A binder for this site faces a mixed surface: strands rich in nonpolar side chains and exposed backbone, bordered by helices and loops that carry charges. It has to cover the greasy parts while satisfying the polar groups it takes away from water. The target is a YCII-related domain-containing protein from Smittium mucronatum, and the starting design is an 83-residue minibinder with three helices and a C-terminal tail.

Target sequence: MDQRKFLAYVQDFTDEDCVNRRLSARGQHITNNSVLKNEGKSLIMGGALTDKNETMRGSALVYYAKDRVEVLELMEKDIYVKARVWNMATAAVFDITNEFSLAN

Starting binder: SLEAVLILVLLALAIMRNNIDKFTKEEKKQYEAFKKAKNKIEDKYESGELSDEEAEKELRKLFKDQKEFLKKVKDKVSYVVFD

Predicted structure:
Amino acid sequence: MDQRKFLAYVQDFTDEDCVNRRLSARGQHITNNSVLKNEGKSLIMGGALTDKNETMRGSALVYYAKDRVEVLELMEKDIYVKARVWNMATAAVFDITNEFSLAN
Amino acid sequence: SLEAVLILVLLALAIMRNNIDKFTKEEKKQYEAFKKAKNKIEDKYESGELSDEEAEKELRKLFKDQKEFLKKVKDKVSYVVFD
């Protein structure tokens, strides 16, 4: 019932074509997540994570959800899963309700 | 956890990077300083200079500073970035 803040982390697949799949799906990914943020209110923020060489390696997102199961369901609906960008076996979800506030 | 706070630091950097064209010169310098601070903490951790606990403490302080900065530039940032 109560909404909590979750940090979700996921790595991209490591094959050479993954970046092409990410670039091809990126427009739809941004569009869908903008709706989730602005209309659905389930997404607070998200972005690509890069290594020290600025190579994209995965994503982090902050969701409002009631539990980890709901977070994983939201992630599974992301176009990056269908496009085989996100390797969901790597997914990690952290409850950050007490750790994250833009006002703090 | 160390992993969670590192991910938060990286996410804050990604948000800044995506909106950097909207930043003043001083705000761009702050972004570069955050990148350098994160890299320094990672280097010290990887070399063994910092324990897990010490690295987490330093990253939490960095993230606190990043949150304060993001609050200052709130009107300039989109939080759903290039992902």

All structures and binding outcomes here are computed, and none is measured. Each candidate makes its substitutions in the working design, the best binder so far, and is compared with it.

## Candidate 1

Does F82R reduce the binder's affinity for the target?

Prediction: No, it stays about the same, and the substitution is not kept. This tail residue hydrogen-bonds to target R26 through its backbone, which arginine does just as phenylalanine does. Neither the like charge now beside R26 nor the loss of contacts from binder E42 and E46 to target K52 shows a net cost.

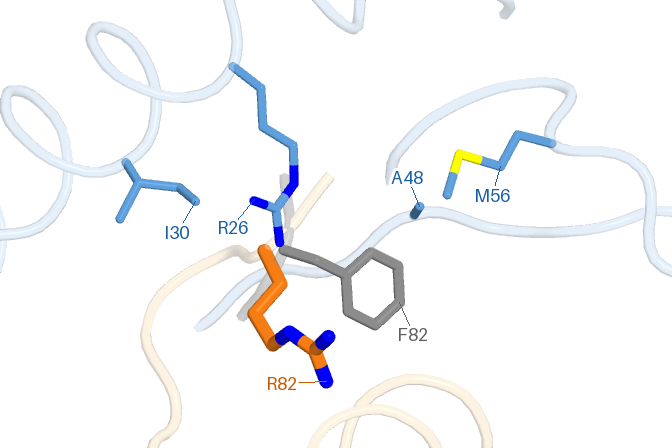
F82R near target R26, I30, A48 and M56, with the old side chain gray, the new one orange and target residues blue. These views use one predicted model apiece and draw its polar contacts as dashes; the text follows the consensus of the predictions, so the two can differ.

## Candidate 2

Does E42D give better affinity than the working design has?

Prediction: No, far poorer affinity. In helix 2, glutamate lies against target K52, while aspartate, one carbon shorter, makes no lasting contact. Binder D43 also loses its salt bridge to K52, so keeping the charge without the reach seems to unsettle this patch.

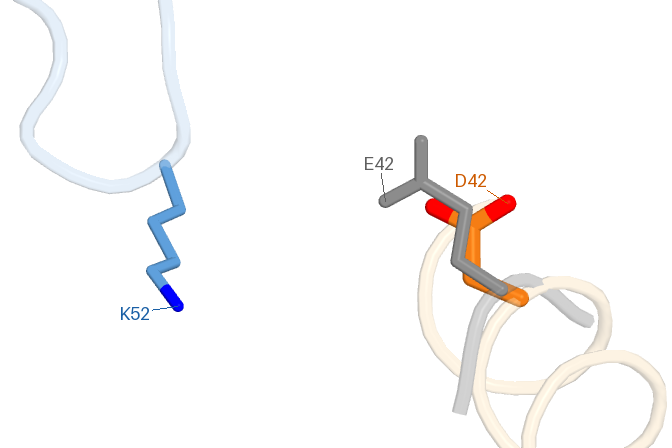
E42D beside target K52.

## Candidate 3

Is A4M harmful or helpful?

Prediction: Helpful, apparently, and this becomes the working design. Alanine in helix 1 touches only target F94, whereas methionine also reaches I96 and E99. Its long, flexible side chain probably covers nonpolar surface that a methyl group leaves open.

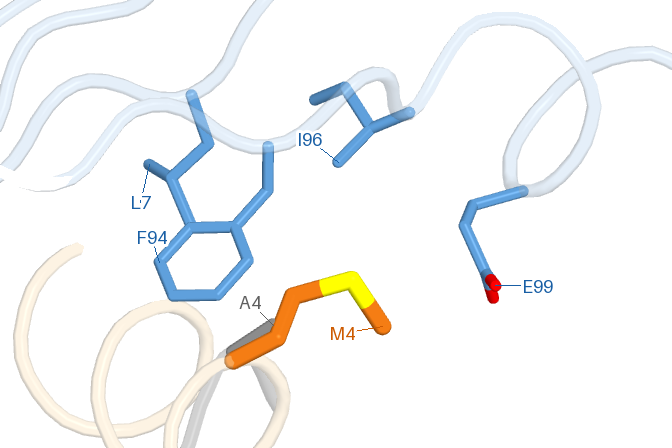
A4M among target L7, F94, I96 and E99.

## Candidate 4

Is there any binding benefit from M4L + D43N?

Prediction: None, the pair is a large liability. Leucine holds none of methionine's contacts with target F94, I96 and E99, neutral asparagine gives up the salt bridge to target K52, and the binder shifts. Either loss could be responsible.

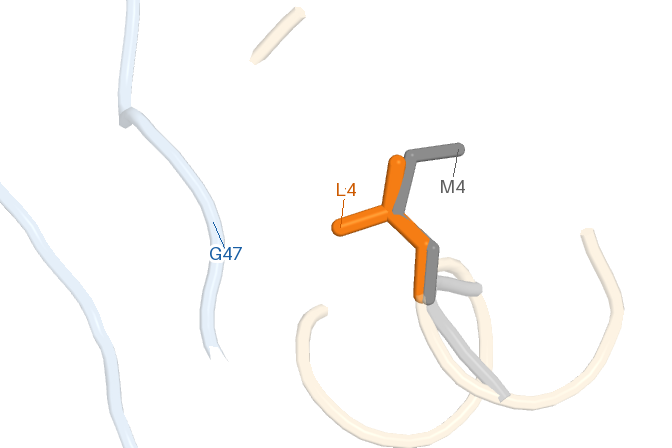
M4L near target G47, with the old binder laid onto the new pose.

## Candidate 5

Does E46S reduce affinity?

Prediction: Yes, it reduces it. This helix 2 glutamate only grazes target K52, and serine has no steady partner. Yet the binder shifts and its D43 loses the salt bridge to K52, suggesting that nearby negative charge helps hold that lysine.

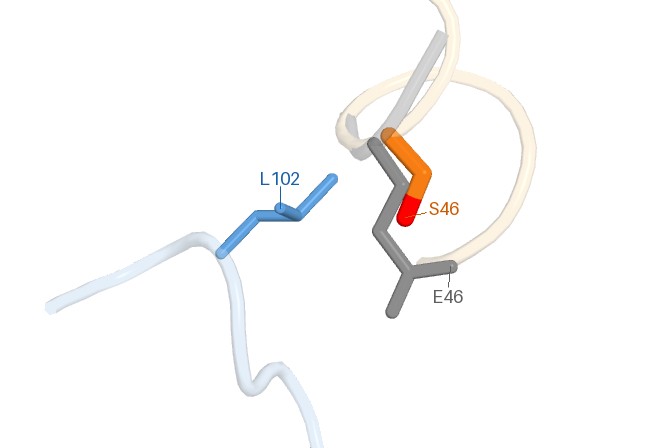
E46S near target L102, with the old binder laid onto the new pose.

## Candidate 6

Does L11Y improve on the working design's affinity?

Prediction: No, affinity is far poorer. Leucine in helix 1 rests on target M45, G46 and A60. Tyrosine keeps these, reaches target F100 and hydrogen-bonds to the G46 backbone, and the tail gains contacts too. Those gains do not explain the drop, though burying a bulky, polar-tipped ring here may be costly.

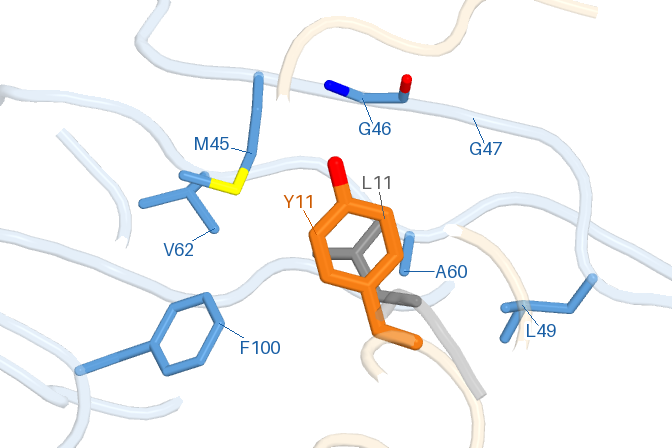
L11Y with target M45, G46, A60 and F100.

## Candidate 7

Is F82Y harmful or helpful?

Prediction: Neither, apparently, so phenylalanine stays. In the working design it brushes target I30 and the strand from G46 to A48. Tyrosine settles against I30 and makes a backbone hydrogen bond to target R26, but its added hydroxyl has no evident role.

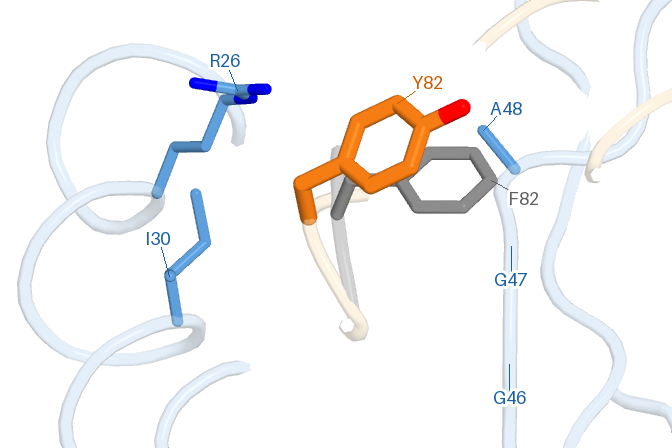
F82Y beside target R26, I30 and G46 to A48.

## Candidate 8

Is there any binding benefit from R17V?

Prediction: None. It is a liability. Arginine reaches from helix 1 to hydrogen-bond with the backbone of target A48, which short, nonpolar valine cannot do. A new contact between binder F63 and target L102 evidently does not compensate.

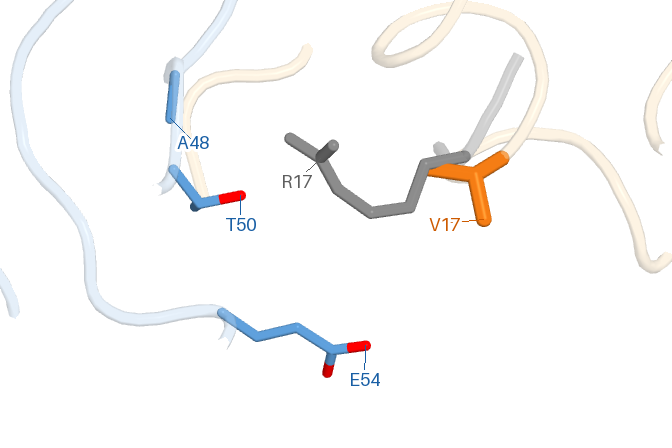
R17V near target A48, T50 and E54.

## Candidate 9

Does L8Y weaken binding?

Prediction: Yes, greatly. Leucine in helix 1 nestles against target L7 and F100, but with tyrosine the binder cannot be placed with confidence. That leaves no new contacts to interpret, although the ring may be too large or polar for this spot.

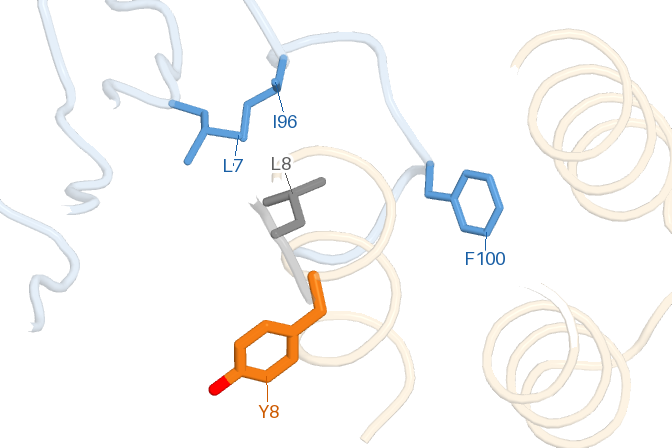
L8Y near target L7, I96 and F100.

## Candidate 10

Does L10Y + L11A give better affinity than the working design has?

Prediction: No, far poorer affinity, with no reliable binding arrangement. In helix 1, L10 normally meets target L49, and L11 covers target M45, G46 and A60. Enlarging one may crowd the interface and shrinking the other may leave a gap, but their effects cannot be separated.

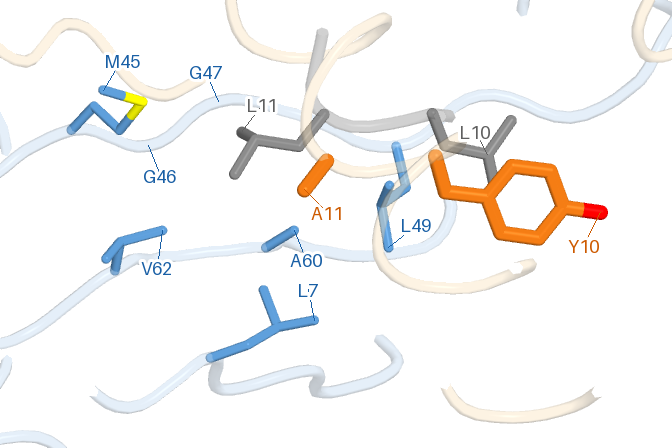
L10Y + L11A near target M45, G46, L49 and A60.

## Candidate 11

Is D43M + D83S harmful or helpful?

Prediction: Harmful, apparently. Methionine cannot form the salt bridge to target K52. At the tail's end, serine trades a backbone hydrogen bond to target R22 and a salt bridge with R26 for hydrogen bonds to target T50, and the binder sits differently. Both substitutions remove a charge pair, so neither can be singled out.

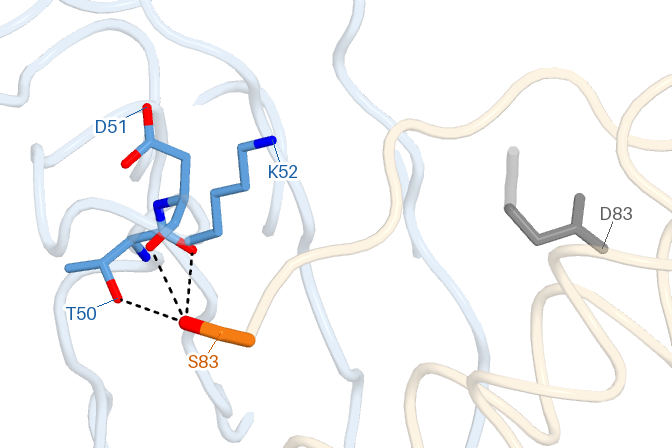
D83S near target T50, D51 and K52, with the old binder laid onto the new pose.

## Candidate 12

Is there any binding benefit from K35R?

Prediction: No benefit, no harm, and lysine stays. Its salt bridge from helix 2 to target E54 disappears with arginine, which finds no steady partner. That particular pairing therefore seems to contribute little.

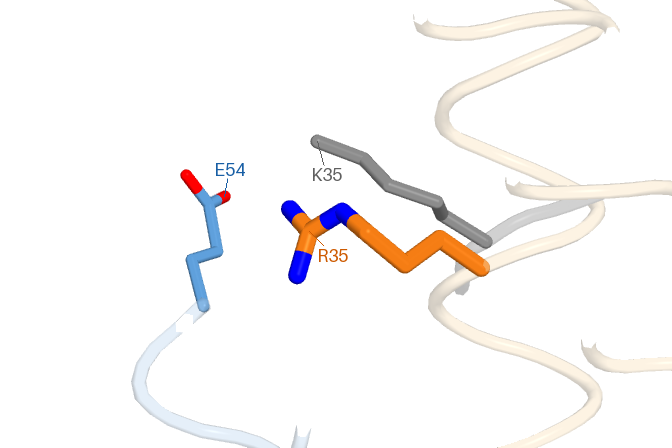
K35R near target E54.

## Candidate 13

Does E3K + D83E reduce affinity?

Prediction: No, it remains about level, and the pair is not kept. Lysine at the start of helix 1 retains glutamate's contact with target F94 and adds Y9, perhaps because both have nonpolar stems. At position 83, glutamate loses the salt bridge to target R26 but has backbone hydrogen bonds to target R22 and Y80. Both changes may be mild, or they may cancel.

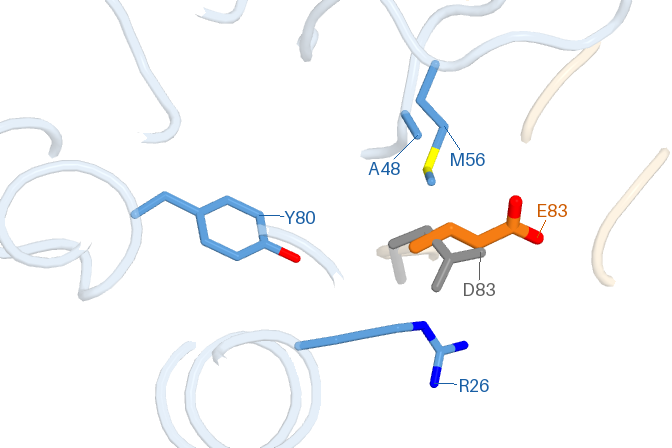
D83E among target R26, A48, M56 and Y80.

## Candidate 14

Does K64T give better affinity than the working design has?

Prediction: No, about equal affinity, so it is set aside. Neither lysine nor threonine at this helix 3 position engages the target steadily. Binder A14 gains a contact with target G47, to no clear effect.

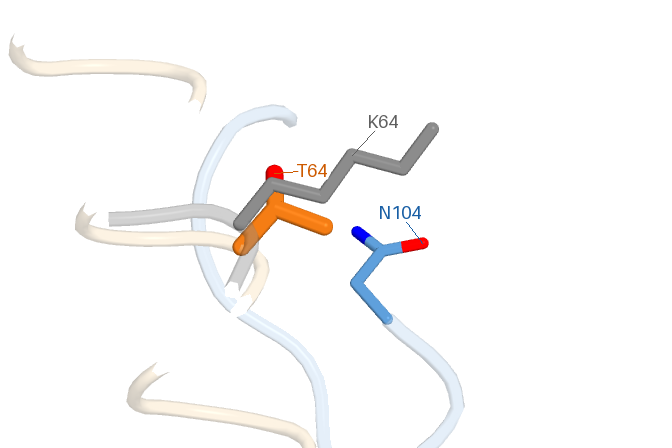
K64T near target N104.

## Candidate 15

Is M16L + V80S harmful or helpful?

Prediction: Helpful, apparently, and both enter the working design. Position 16 in helix 1 has no lasting target contact before or after. In the tail, valine skims target S34, K37 and G46, whereas serine makes a backbone-to-backbone hydrogen bond with G46. Binder F63, Y79 and V81 gain contacts with target L102, A103 and M45 respectively, while binder L11 loses G46. A better-seated tail is plausible, but neither substitution is tried alone.

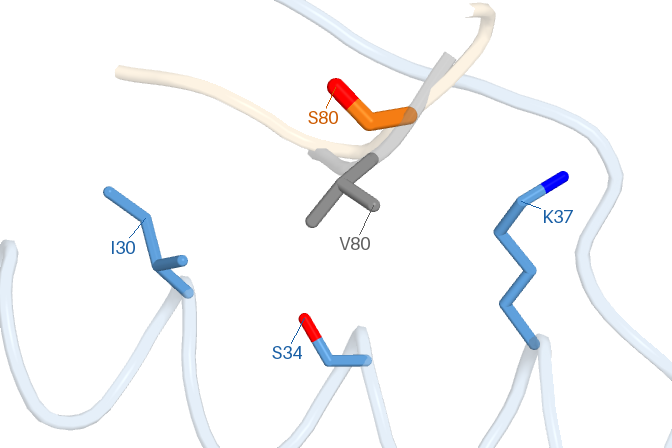
V80S near target I30, S34 and K37.

## Candidate 16

Is there any binding benefit from F82K?

Prediction: Yes, a large benefit, and lysine joins the working design. Phenylalanine here lies on target G46 and G47 and pairs its backbone with G46; lysine's backbone bonds to target R26 instead. Binder L11 and V81 gain contact with G46 and binder A14 with G47, while V81 leaves target L43 and M45.

Removing the ring may let helix 1 and the tail settle onto the glycines. However, arginine and tyrosine make the same R26 bond in earlier working designs with no predicted gain. Neither that bond nor positive charge alone explains the result, which may depend on the substitutions already present.

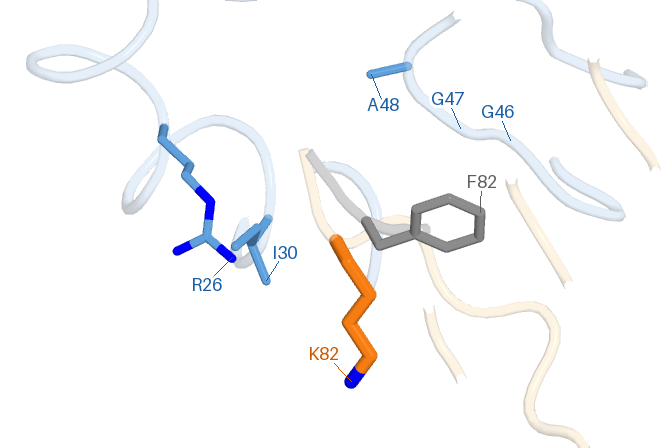
F82K beside target R26, I30 and G46 to A48.

## Candidate 17

Does I15Y reduce affinity?

Prediction: Yes, sharply. Isoleucine in helix 1 only skirts target M45 and G46, while tyrosine presses on M45 and hydrogen-bonds to the G46 backbone. Binder V81 and D83 gain contacts, but binder A14, L70 and Y79 lose target G47, L102 and M45 respectively. The ring seems to win its place at its neighbours' expense.

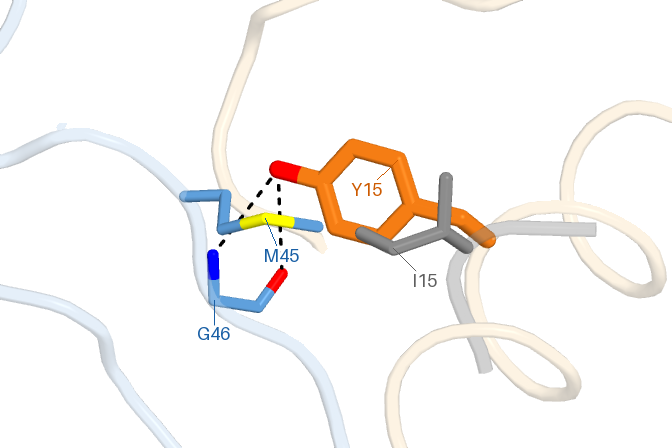
I15Y against target M45 and G46.

## Candidate 18

Does D43G + Y79N improve on the working design's affinity?

Prediction: No, affinity is far poorer. Glycine removes the salt bridge to target K52 and may loosen helix 2. In the tail, small, polar asparagine loses tyrosine's packing against target M45 and L102. The binder adopts another pose, and either substitution could be the cause.

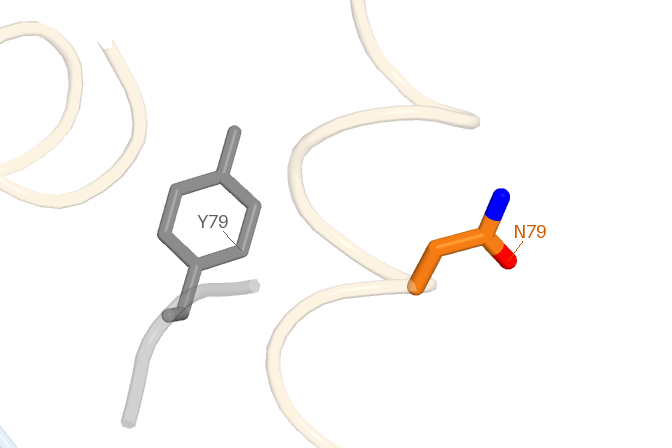
Y79N, with the old binder laid onto the new pose and no target residue close enough to draw.

## Candidate 19

Is I7F + N39R harmful or helpful?

Prediction: Very harmful, apparently. Isoleucine in helix 1 fits against target L7, Y9 and F94. With the binder now differently placed, phenylalanine keeps L7 but otherwise meets target M45, G46, A60 and V62. In helix 2, arginine loses asparagine's contact with target K52. Ring bulk and repulsion between positive charges are both possible causes.

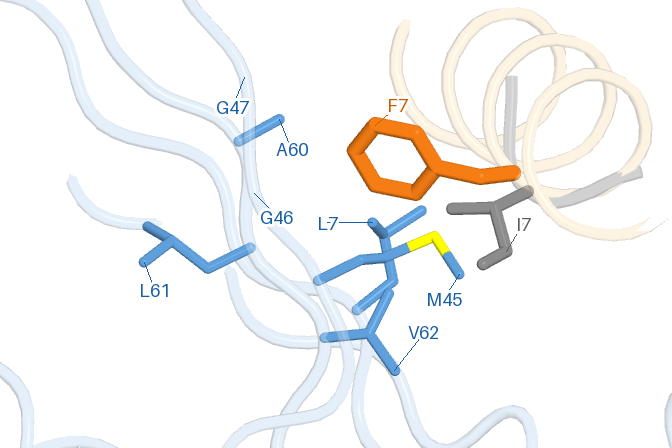
I7F near target L7, M45, G46, A60 and V62, with the old binder laid onto the new pose.

## What the target asks for

The best design overall is candidate 16, carrying A4M + M16L + V80S + F82K. It is predicted to bind far better than the starting design, with a confidently modelled interface.

Final binder: SLEMVLILVLLALAILRNNIDKFTKEEKKQYEAFKKAKNKIEDKYESGELSDEEAEKELRKLFKDQKEFLKKVKDKVSYSVKD

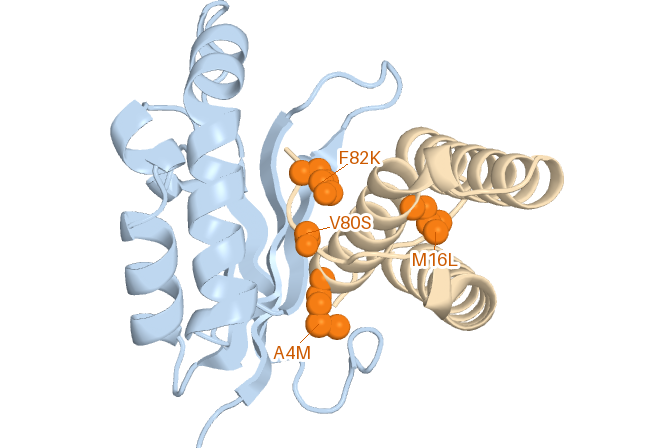
The final complex, with the target pale blue, the binder pale orange and side chains that differ from the start as orange spheres.

The predictions favor an aliphatic face on helix 1, with binder I7, L8, L10 and L11 covering the target's nonpolar surface around L7, M45, L49, A60, F94 and F100. Position 4 suits a long, flexible methionine that reaches target F94, I96 and E99. Aromatic rings are best avoided along this face: tyrosine at 8, 11 or 15 lowers predicted affinity greatly, even where it adds a hydrogen bond, and rings at 7 and 10 fare badly in paired substitutions.

Among polar contacts, the predictions favor binder R17 reaching the target A48 backbone, and acidic E42, D43 and E46 near target K52. Every candidate that loses the salt bridge from D43 has poorer predicted affinity, although D43 is never substituted alone. The choice of residue seems less critical at binder positions 35 and 64.

In the tail, the favored combination has Y79 against target M45 and L102, a small serine at 80, lysine at 82 and an acidic residue at 83 near target R22 and R26. Of these, only lysine has a predicted benefit isolated by a single substitution, and that is in a binder already carrying M4, L16 and S80.